Editing a nanobody against a bacterial plasmid stabilization protein

The target is a bacterial plasmid stabilization protein, with this sequence: MKFRIEKSFARDVDKIYDKRVLKKLRTIISMFEKVETIYEIPHVKKMEGYNTYYRIKISDYRLGIEMISTKEAILVRFLHRKDIYKYFPRKKQK

The starting nanobody, numbered sequentially along its chain, is: QVQLQESGGGLVQAGGSLRLSCAASGSTFSSRNYGWYRQAPGKQREFVAISIRGIEIYAGSVKGRFTISRDNAKNTVYLQMNSLEPEDTAVYYCNVFASDRFYWGQGTQVTVSA

Here is the predicted structure of the unmutated complex.
Amino acid sequence: MKFRIEKSFARDVDKIYDKRVLKKLRTIISMFEKVETIYEIPHVKKMEGYNTYYRIKISDYRLGIEMISTKEAILVRFLHRKDIYKYFPRKKQK
Amino acid sequence: QVQLQESGGGLVQAGGSLRLSCAASGSTFSSRNYGWYRQAPGKQREFVAISIRGIEIYAGSVKGRFTISRDNAKNTVYLQMNSLEPEDTAVYYCNVFASDRFYWGQGTQVTVSA
Repeated sequence: MKFRIEKSFARDVDKIYDKRVLKKLRTIISMFEKVETIYEIPHVKKMEGYNTYYRIKISDYRLGIEMISTKEAILVRFLHRKDIYKYFPRKKQK
Repeated sequence: QVQLQESGGGLVQAGGSLRLSCAASGSTFSSRNYGWYRQAPGKQREFVAISIRGIEIYAGSVKGRFTISRDNAKNTVYLQMNSLEPEDTAVYYCNVFASDRFYWGQGTQVTVSA
């Protein structure tokens, strides 16, 4: 499965200094090259009320994902669990 | 402002090696997010190798053959390319995330002959 990185994700990761969290993030990102569906990644959940947004639990952090096709993901946000649901997904349907 | 200049491309026979360099200039080179991408004629630009806060990720087609690295003292990012194949022929671009945006170099041509 292919993936792309948004600048918001790069900005979020630049603020993280906990090496254990970063190593776990590496493990999860490396799985994208190996899996055929997003559901093969541990601790994945589809965002309630959305068709294409998912989050992946990594320690106290959450990786926000947008699926633009069944075979391609965008890494959008990487925020603490206290923050992710305030800022991701970026636009909520009403 | 960051300016990037790639070098080290050229013509090489299959099975050969090249080392690409990406020299960064600007008042401060402190980015921890950088990578290498490539674009073959008529194809979309694809990722080759990226480093995100020291986490290195490789495209499946280059894993085990290519190595990304950085020399902070020289403000330079490298791509060591071993066991080159004709399918590796492309223009190679480095990129760096700095000052809230991605910067791209102008590219360096790599041509791998059979």

All structures and binding changes here are computed, reflecting a model's assessment of each variant's interface rather than any measurement.

What happens with I52V and I55Y, both in the nanobody's CDR2 loop? Prediction: binding is weaker. In the starting design, I52 rests against target V13, and I55 against target L22 and R26. Valine shortens one side chain while tyrosine enlarges the other, so either could upset the fit, but the model cannot place the variant reliably enough to say. The starting design remains the parent sequence, the one on which further edits are made.

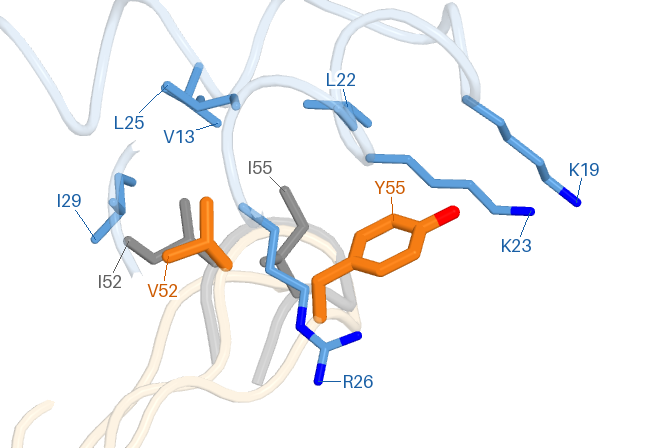
I52V and I55Y near target V13, L22 and R26, with old side chains in gray, new ones in orange and target residues in blue. In every panel, a dashed line is a polar contact in that particular model; the text goes by what most predictions agree on, which may be fewer bonds.

How does T28V in CDR1 fare? Prediction: binding is about the same. T28 has no consistent contact with the target, which may be why exchanging its hydroxyl for a methyl matters little. The variant's position on the target is uncertain, and the edit is not kept.

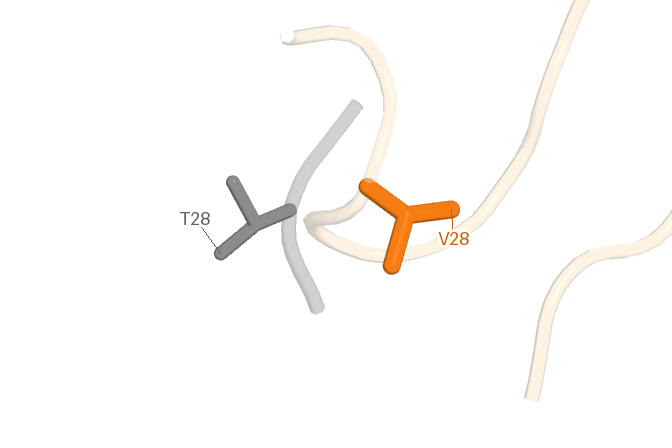
T28V, laid onto the parent's pose, with no target residue close enough to draw.

What about F97Y and F102K in CDR3? Prediction: the calculation disfavors the pair. Nanobody F97 lies against target K7, A10 and R11, and F102 against target E6 and K7. Aromatic rings suit the long hydrocarbon stems of lysine and arginine. The variant has no dependable pose, though a new lysine near target K7 could be repelled, and the tyrosine hydroxyl may lack room. The parent stays.

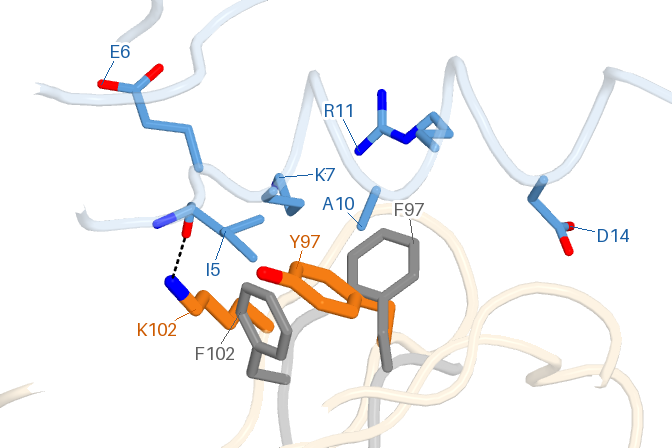
F97Y and F102K beside target E6, K7, A10 and R11.

What do I55E in CDR2 and S99N in CDR3 do? Prediction: binding is much stronger. Like the isoleucine before it, E55 packs against target L22 and R26, but it also reaches K23 and forms a salt bridge with R26. Glutamate seems well suited to this basic stretch of helix, offering a short nonpolar stem and a negative tip. Nanobody residue 99 makes no lasting contact before or after, so I55E is the likelier cause, although it is not tested alone. Both edits enter the parent sequence.

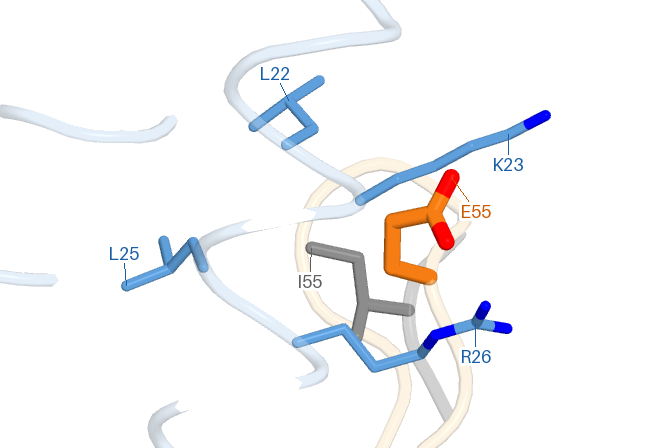
I55E beside target L22, K23 and R26.

How do F97P and F102Y in CDR3 compare with this parent? Prediction: they are strongly disfavored. The parent's F97 covers target K7, A10 and R11, while F102 now sits against target I5 and K7. Proline removes a broad ring and constrains the backbone, which could be more disruptive than tyrosine's added hydroxyl. No trustworthy complex emerges to check this, and both edits are dropped.

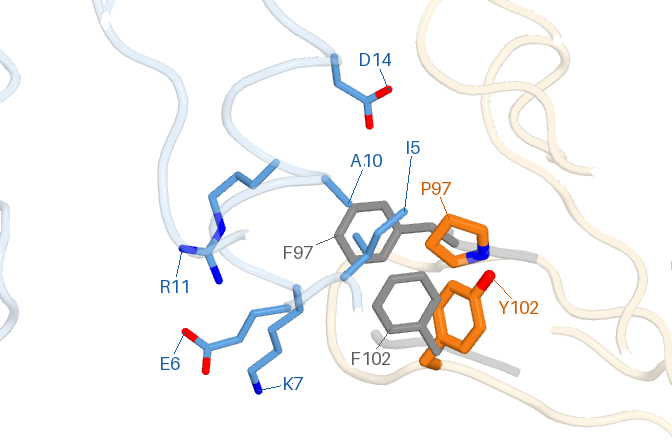
F97P and F102Y, laid onto the parent's pose, near target I5, K7, A10 and R11.

And if F97P is paired with E55Q in CDR2? Prediction: binding is far weaker. Glutamine has roughly the shape of glutamate but lacks the charge needed for the salt bridge to target R26, and proline again takes away the ring beside target K7, A10 and R11. The model cannot settle on a pose, so the two effects remain tangled. Neither edit is retained.

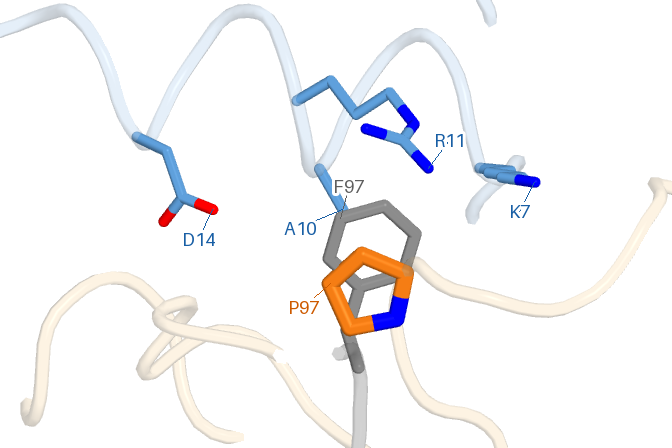
F97P near target K7, A10, R11 and D14.

What follows from N33K in CDR1 with F97E in CDR3? Prediction: the calculation goes heavily against them. Nanobody N33 hydrogen bonds to the backbone of target A10 and to D14. Lysine near D14 and glutamate near K7 and R11 look complementary on paper, yet the variant finds no convincing placement. Charge pairing may be a poor substitute for a compact hydrogen bonding group and a packed ring. The parent is unchanged.

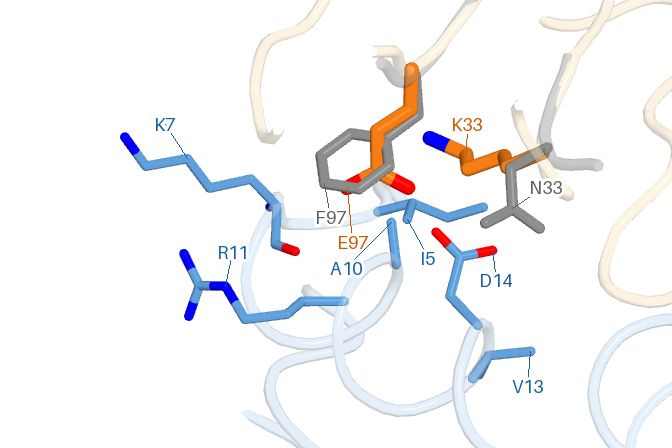
N33K and F97E, laid onto the parent's pose, near target K7, A10, R11 and D14.

What is the effect of I50W in CDR2 with F97M in CDR3? Prediction: binding is much weaker. Where I50 touches target F3, tryptophan meets I5, F9 and A10 instead. Methionine keeps target A10 and R11 but trades K7 for D14. Elsewhere, nanobody D100 exchanges its salt bridge with target R11 for a backbone hydrogen bond, and nanobody F47 leaves target E33 and gains I5. These scattered changes suggest that the binder has shifted, perhaps to accommodate the bulky tryptophan. The pair is discarded.

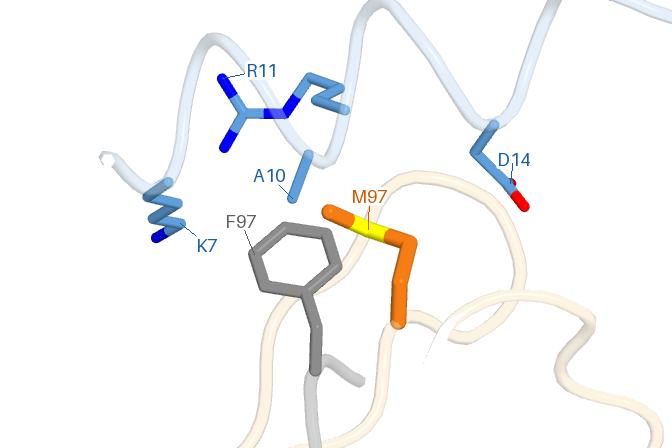
F97M beside target K7, A10, R11 and D14.

Where do N33D in CDR1 and I57R in CDR2 lead? Prediction: the pair is strongly disfavored. Aspartate lacks the side chain hydrogen bond donor of N33 and brings negative charge toward target D14. Arginine replaces an isoleucine packed against target R26 and I29, bringing positive charge toward R26. Repulsion is plausible at both sites, but the modelled arrangement is too uncertain to confirm it. The parent stands.

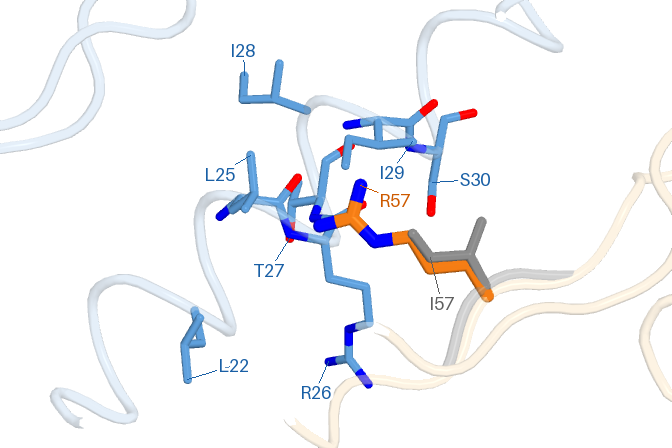
I57R, laid onto the parent's pose, near target R26, I29 and S30.

How about N33H and I57Y at the same positions? Prediction: binding is weaker. Histidine preserves the hydrogen bonds to target A10 and D14 and adds packing against A10, V13 and D14. Tyrosine keeps target R26 and I29 while extending to F3 and S30. Meanwhile, nanobody I52 moves from target V13 to F3 and I29, and nanobody F47 and R53 lose target E33 and Y17, respectively. The larger rings may gain their contacts at their neighbors' expense. The edits are set aside.

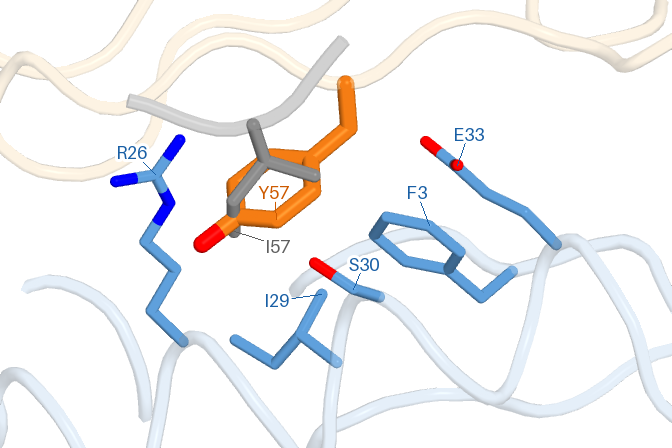
I57Y beside target F3, R26, I29 and S30.

What comes of I52L in CDR2 with F97I in CDR3? Prediction: binding falls sharply. The parent's I52 contacts target F9 and V13, whereas leucine holds only F9. At nanobody position 97, isoleucine retains target A10 but loses K7 and R11, suggesting that a short branched side chain cannot span what the ring does. The pair is not carried forward.

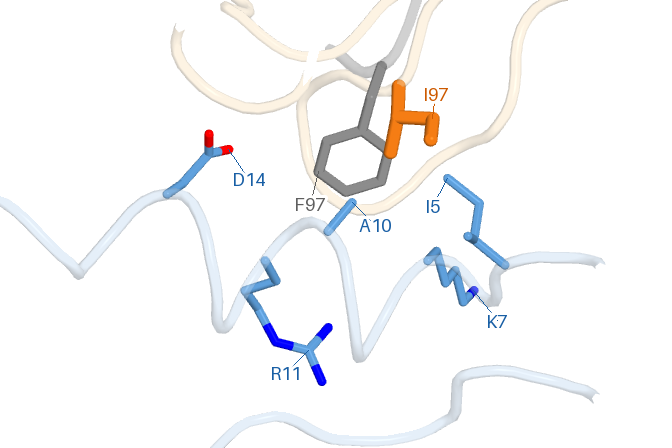
F97I near target K7, A10 and R11.

How do I50V and E55Y in CDR2 turn out? Prediction: the calculation disfavors them by a wide margin. Valine, one carbon shorter than isoleucine, loses its hold on target F3. Tyrosine still lies against target L22, K23 and R26, but cannot form the salt bridge. A new hydrogen bond from the backbone of nanobody E56 to target R26 apparently fails to make up for these losses. The parent stays as it is.

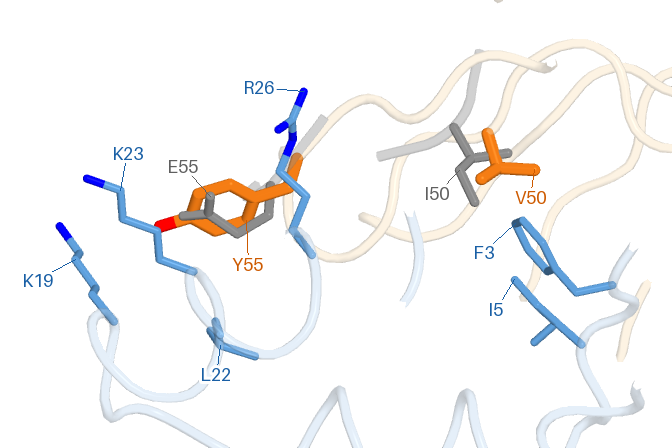
I50V and E55Y with target F3, L22, K23 and R26.

What does I52L in CDR2 do by itself? Prediction: binding is stronger. Leucine again keeps target F9 and gives up V13, but this time nanobody R53 gains a salt bridge with target D14, and nanobody F102 reaches target A10. The different branching of leucine may let the surrounding interface settle more comfortably. This also points to F97I as the damaging edit when the two are combined. I52L joins the parent sequence.

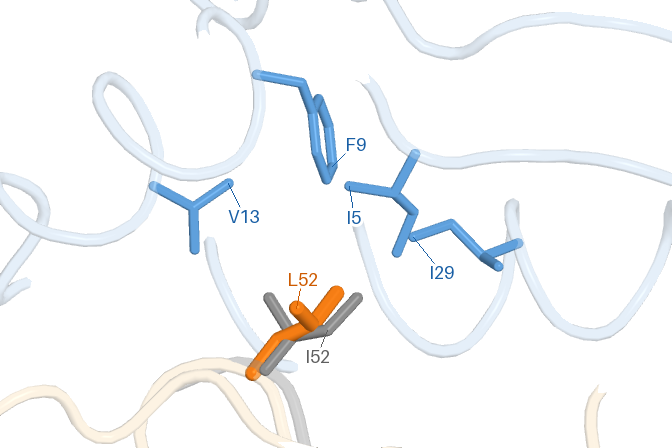
I52L among target I5, F9, V13 and I29.

What happens with R53I and E56D in CDR2? Prediction: binding is far weaker. Nanobody R53 packs along target V13, D14, Y17 and L22, hydrogen bonds to the backbone of D14 and I16, and pairs with the charge of D14. Nanobody E56 only grazes target R26. Isoleucine cannot supply arginine's polar interactions, which may leave that target backbone without a partner, although the variant's pose is unresolved and E56D could contribute. Neither edit is kept.

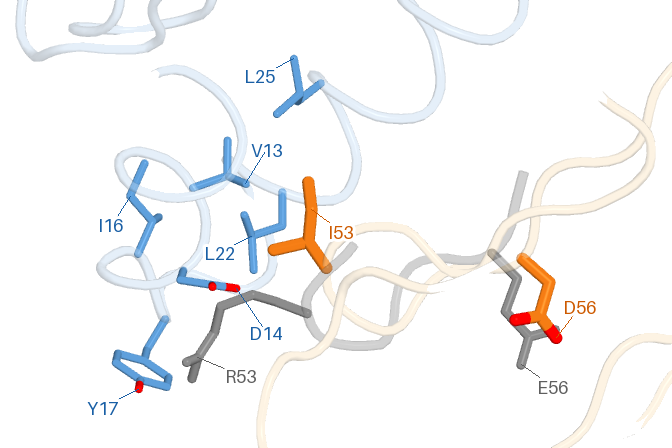
R53I and E56D, with target V13, D14, I16, Y17 and L22.

What about N33H in CDR1 with I50P in CDR2? Prediction: the pair is disfavored. Histidine keeps the hydrogen bond to the backbone of target A10, adds one to D14, and packs against A10, V13 and D14. Proline loses target F3. Nanobody L52 picks up target I5, but the R53 salt bridge to target D14 and the F102 contact with target A10 disappear. The losses seem to outweigh what histidine offers, and the parent is retained.

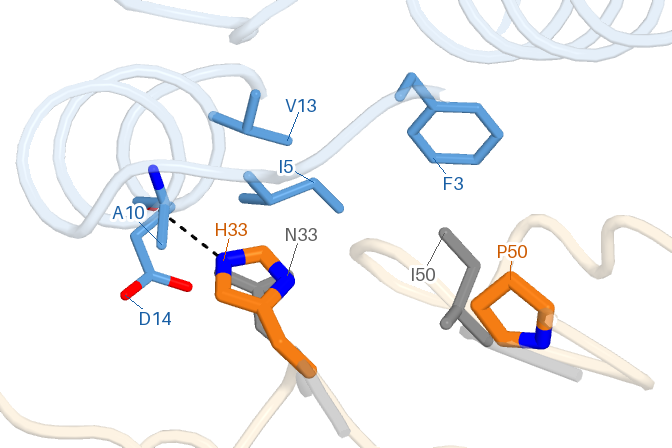
N33H and I50P with target F3, A10, V13 and D14.

How does I57Y in CDR2 fare alone? Prediction: binding is much weaker. The parent's isoleucine fits against target R26 and I29, while the tyrosine variant cannot be positioned with confidence. Together with the earlier tyrosine and arginine variants, this suggests that the site prefers a compact nonpolar side chain. I57 stays.

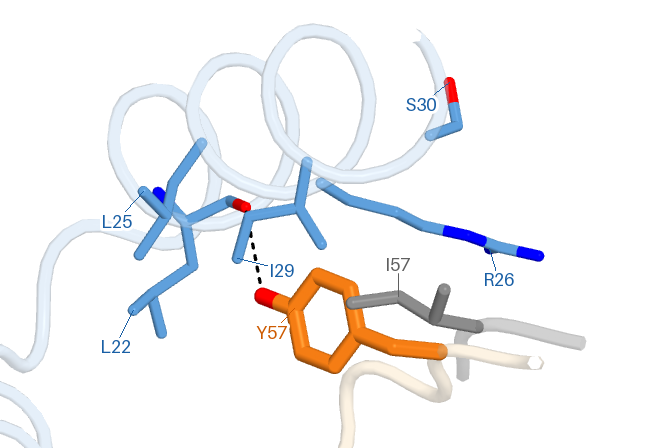
I57Y near target R26, I29 and S30.

What results from S31I in CDR1 and R53G in CDR2? Prediction: the calculation favors the pair. Nanobody residue 31 has no stable contact in either form, and G53 merely brushes target V13 and L22, giving up the arginine's network. However, nanobody R32 now hydrogen bonds to the backbone of target V13 and I16 and packs against Y17. Glycine may open room for this other arginine, room that isoleucine at 53 would not leave. S31I might also help position CDR1, so neither edit can take sole credit. Both are kept.

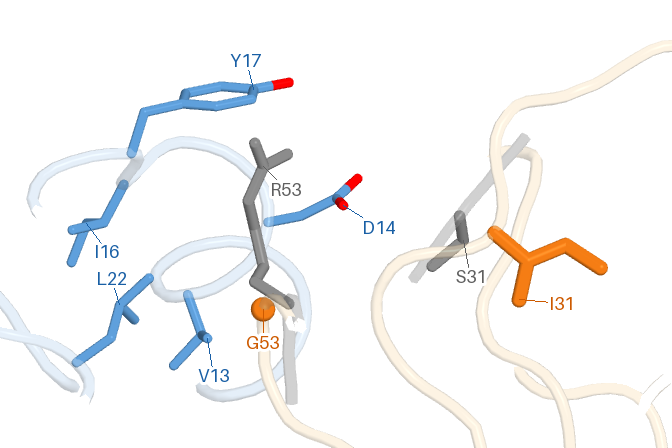
S31I and R53G, with target V13, D14, I16, Y17 and L22.

The best design overall carries S31I, I52L, R53G, I55E and S99N, and its predicted binding is much stronger than at the start, with a confidently modelled interface. Its sequence is: QVQLQESGGGLVQAGGSLRLSCAASGSTFSIRNYGWYRQAPGKQREFVAISLGGEEIYAGSVKGRFTISRDNAKNTVYLQMNSLEPEDTAVYYCNVFANDRFYWGQGTQVTVSA

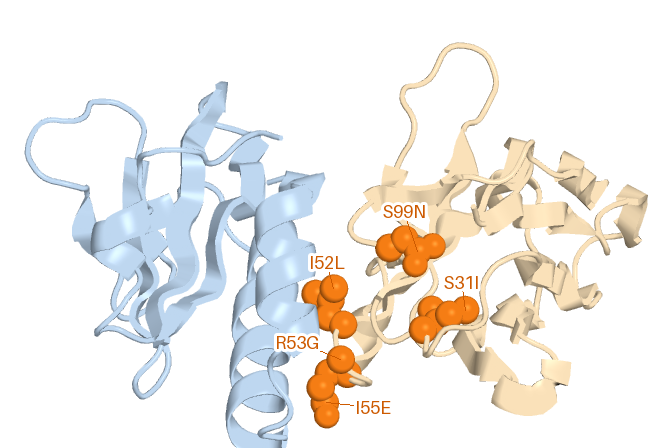
The final complex, with the target in pale blue, the nanobody in pale orange and side chains that differ from the start as orange spheres.

The predictions favor a binder with moderately sized nonpolar side chains at its center: I50 on target F3, L52 on target I5 and F9, and I57 on target R26 and I29. The framework adds F47 against target F3 and E33, a backbone hydrogen bond from G60 to target E33, and a hydrogen bond from Q44 to target K2. In CDR3, phenylalanines at 97 and 102 cover the target helix around K7 and A10.

Around this packing, the calculation favors acidic partners for the target's arginines, with nanobody E55 at R26 and D100 at R11. It also favors hydrogen bond donors facing the target backbone: N33 for A10, and an arginine for the stretch from V13 to I16, best supplied by R32 with glycine at 53.

The changes it suggests avoiding are replacing F97, enlarging I57, shrinking or enlarging I50, removing the charge at 55, and putting a charged residue at 33. Most of these are seen only in paired edits, so they are less certain individually. Extra contacts from a larger side chain are no guarantee of stronger predicted binding, especially when neighboring residues lose their own.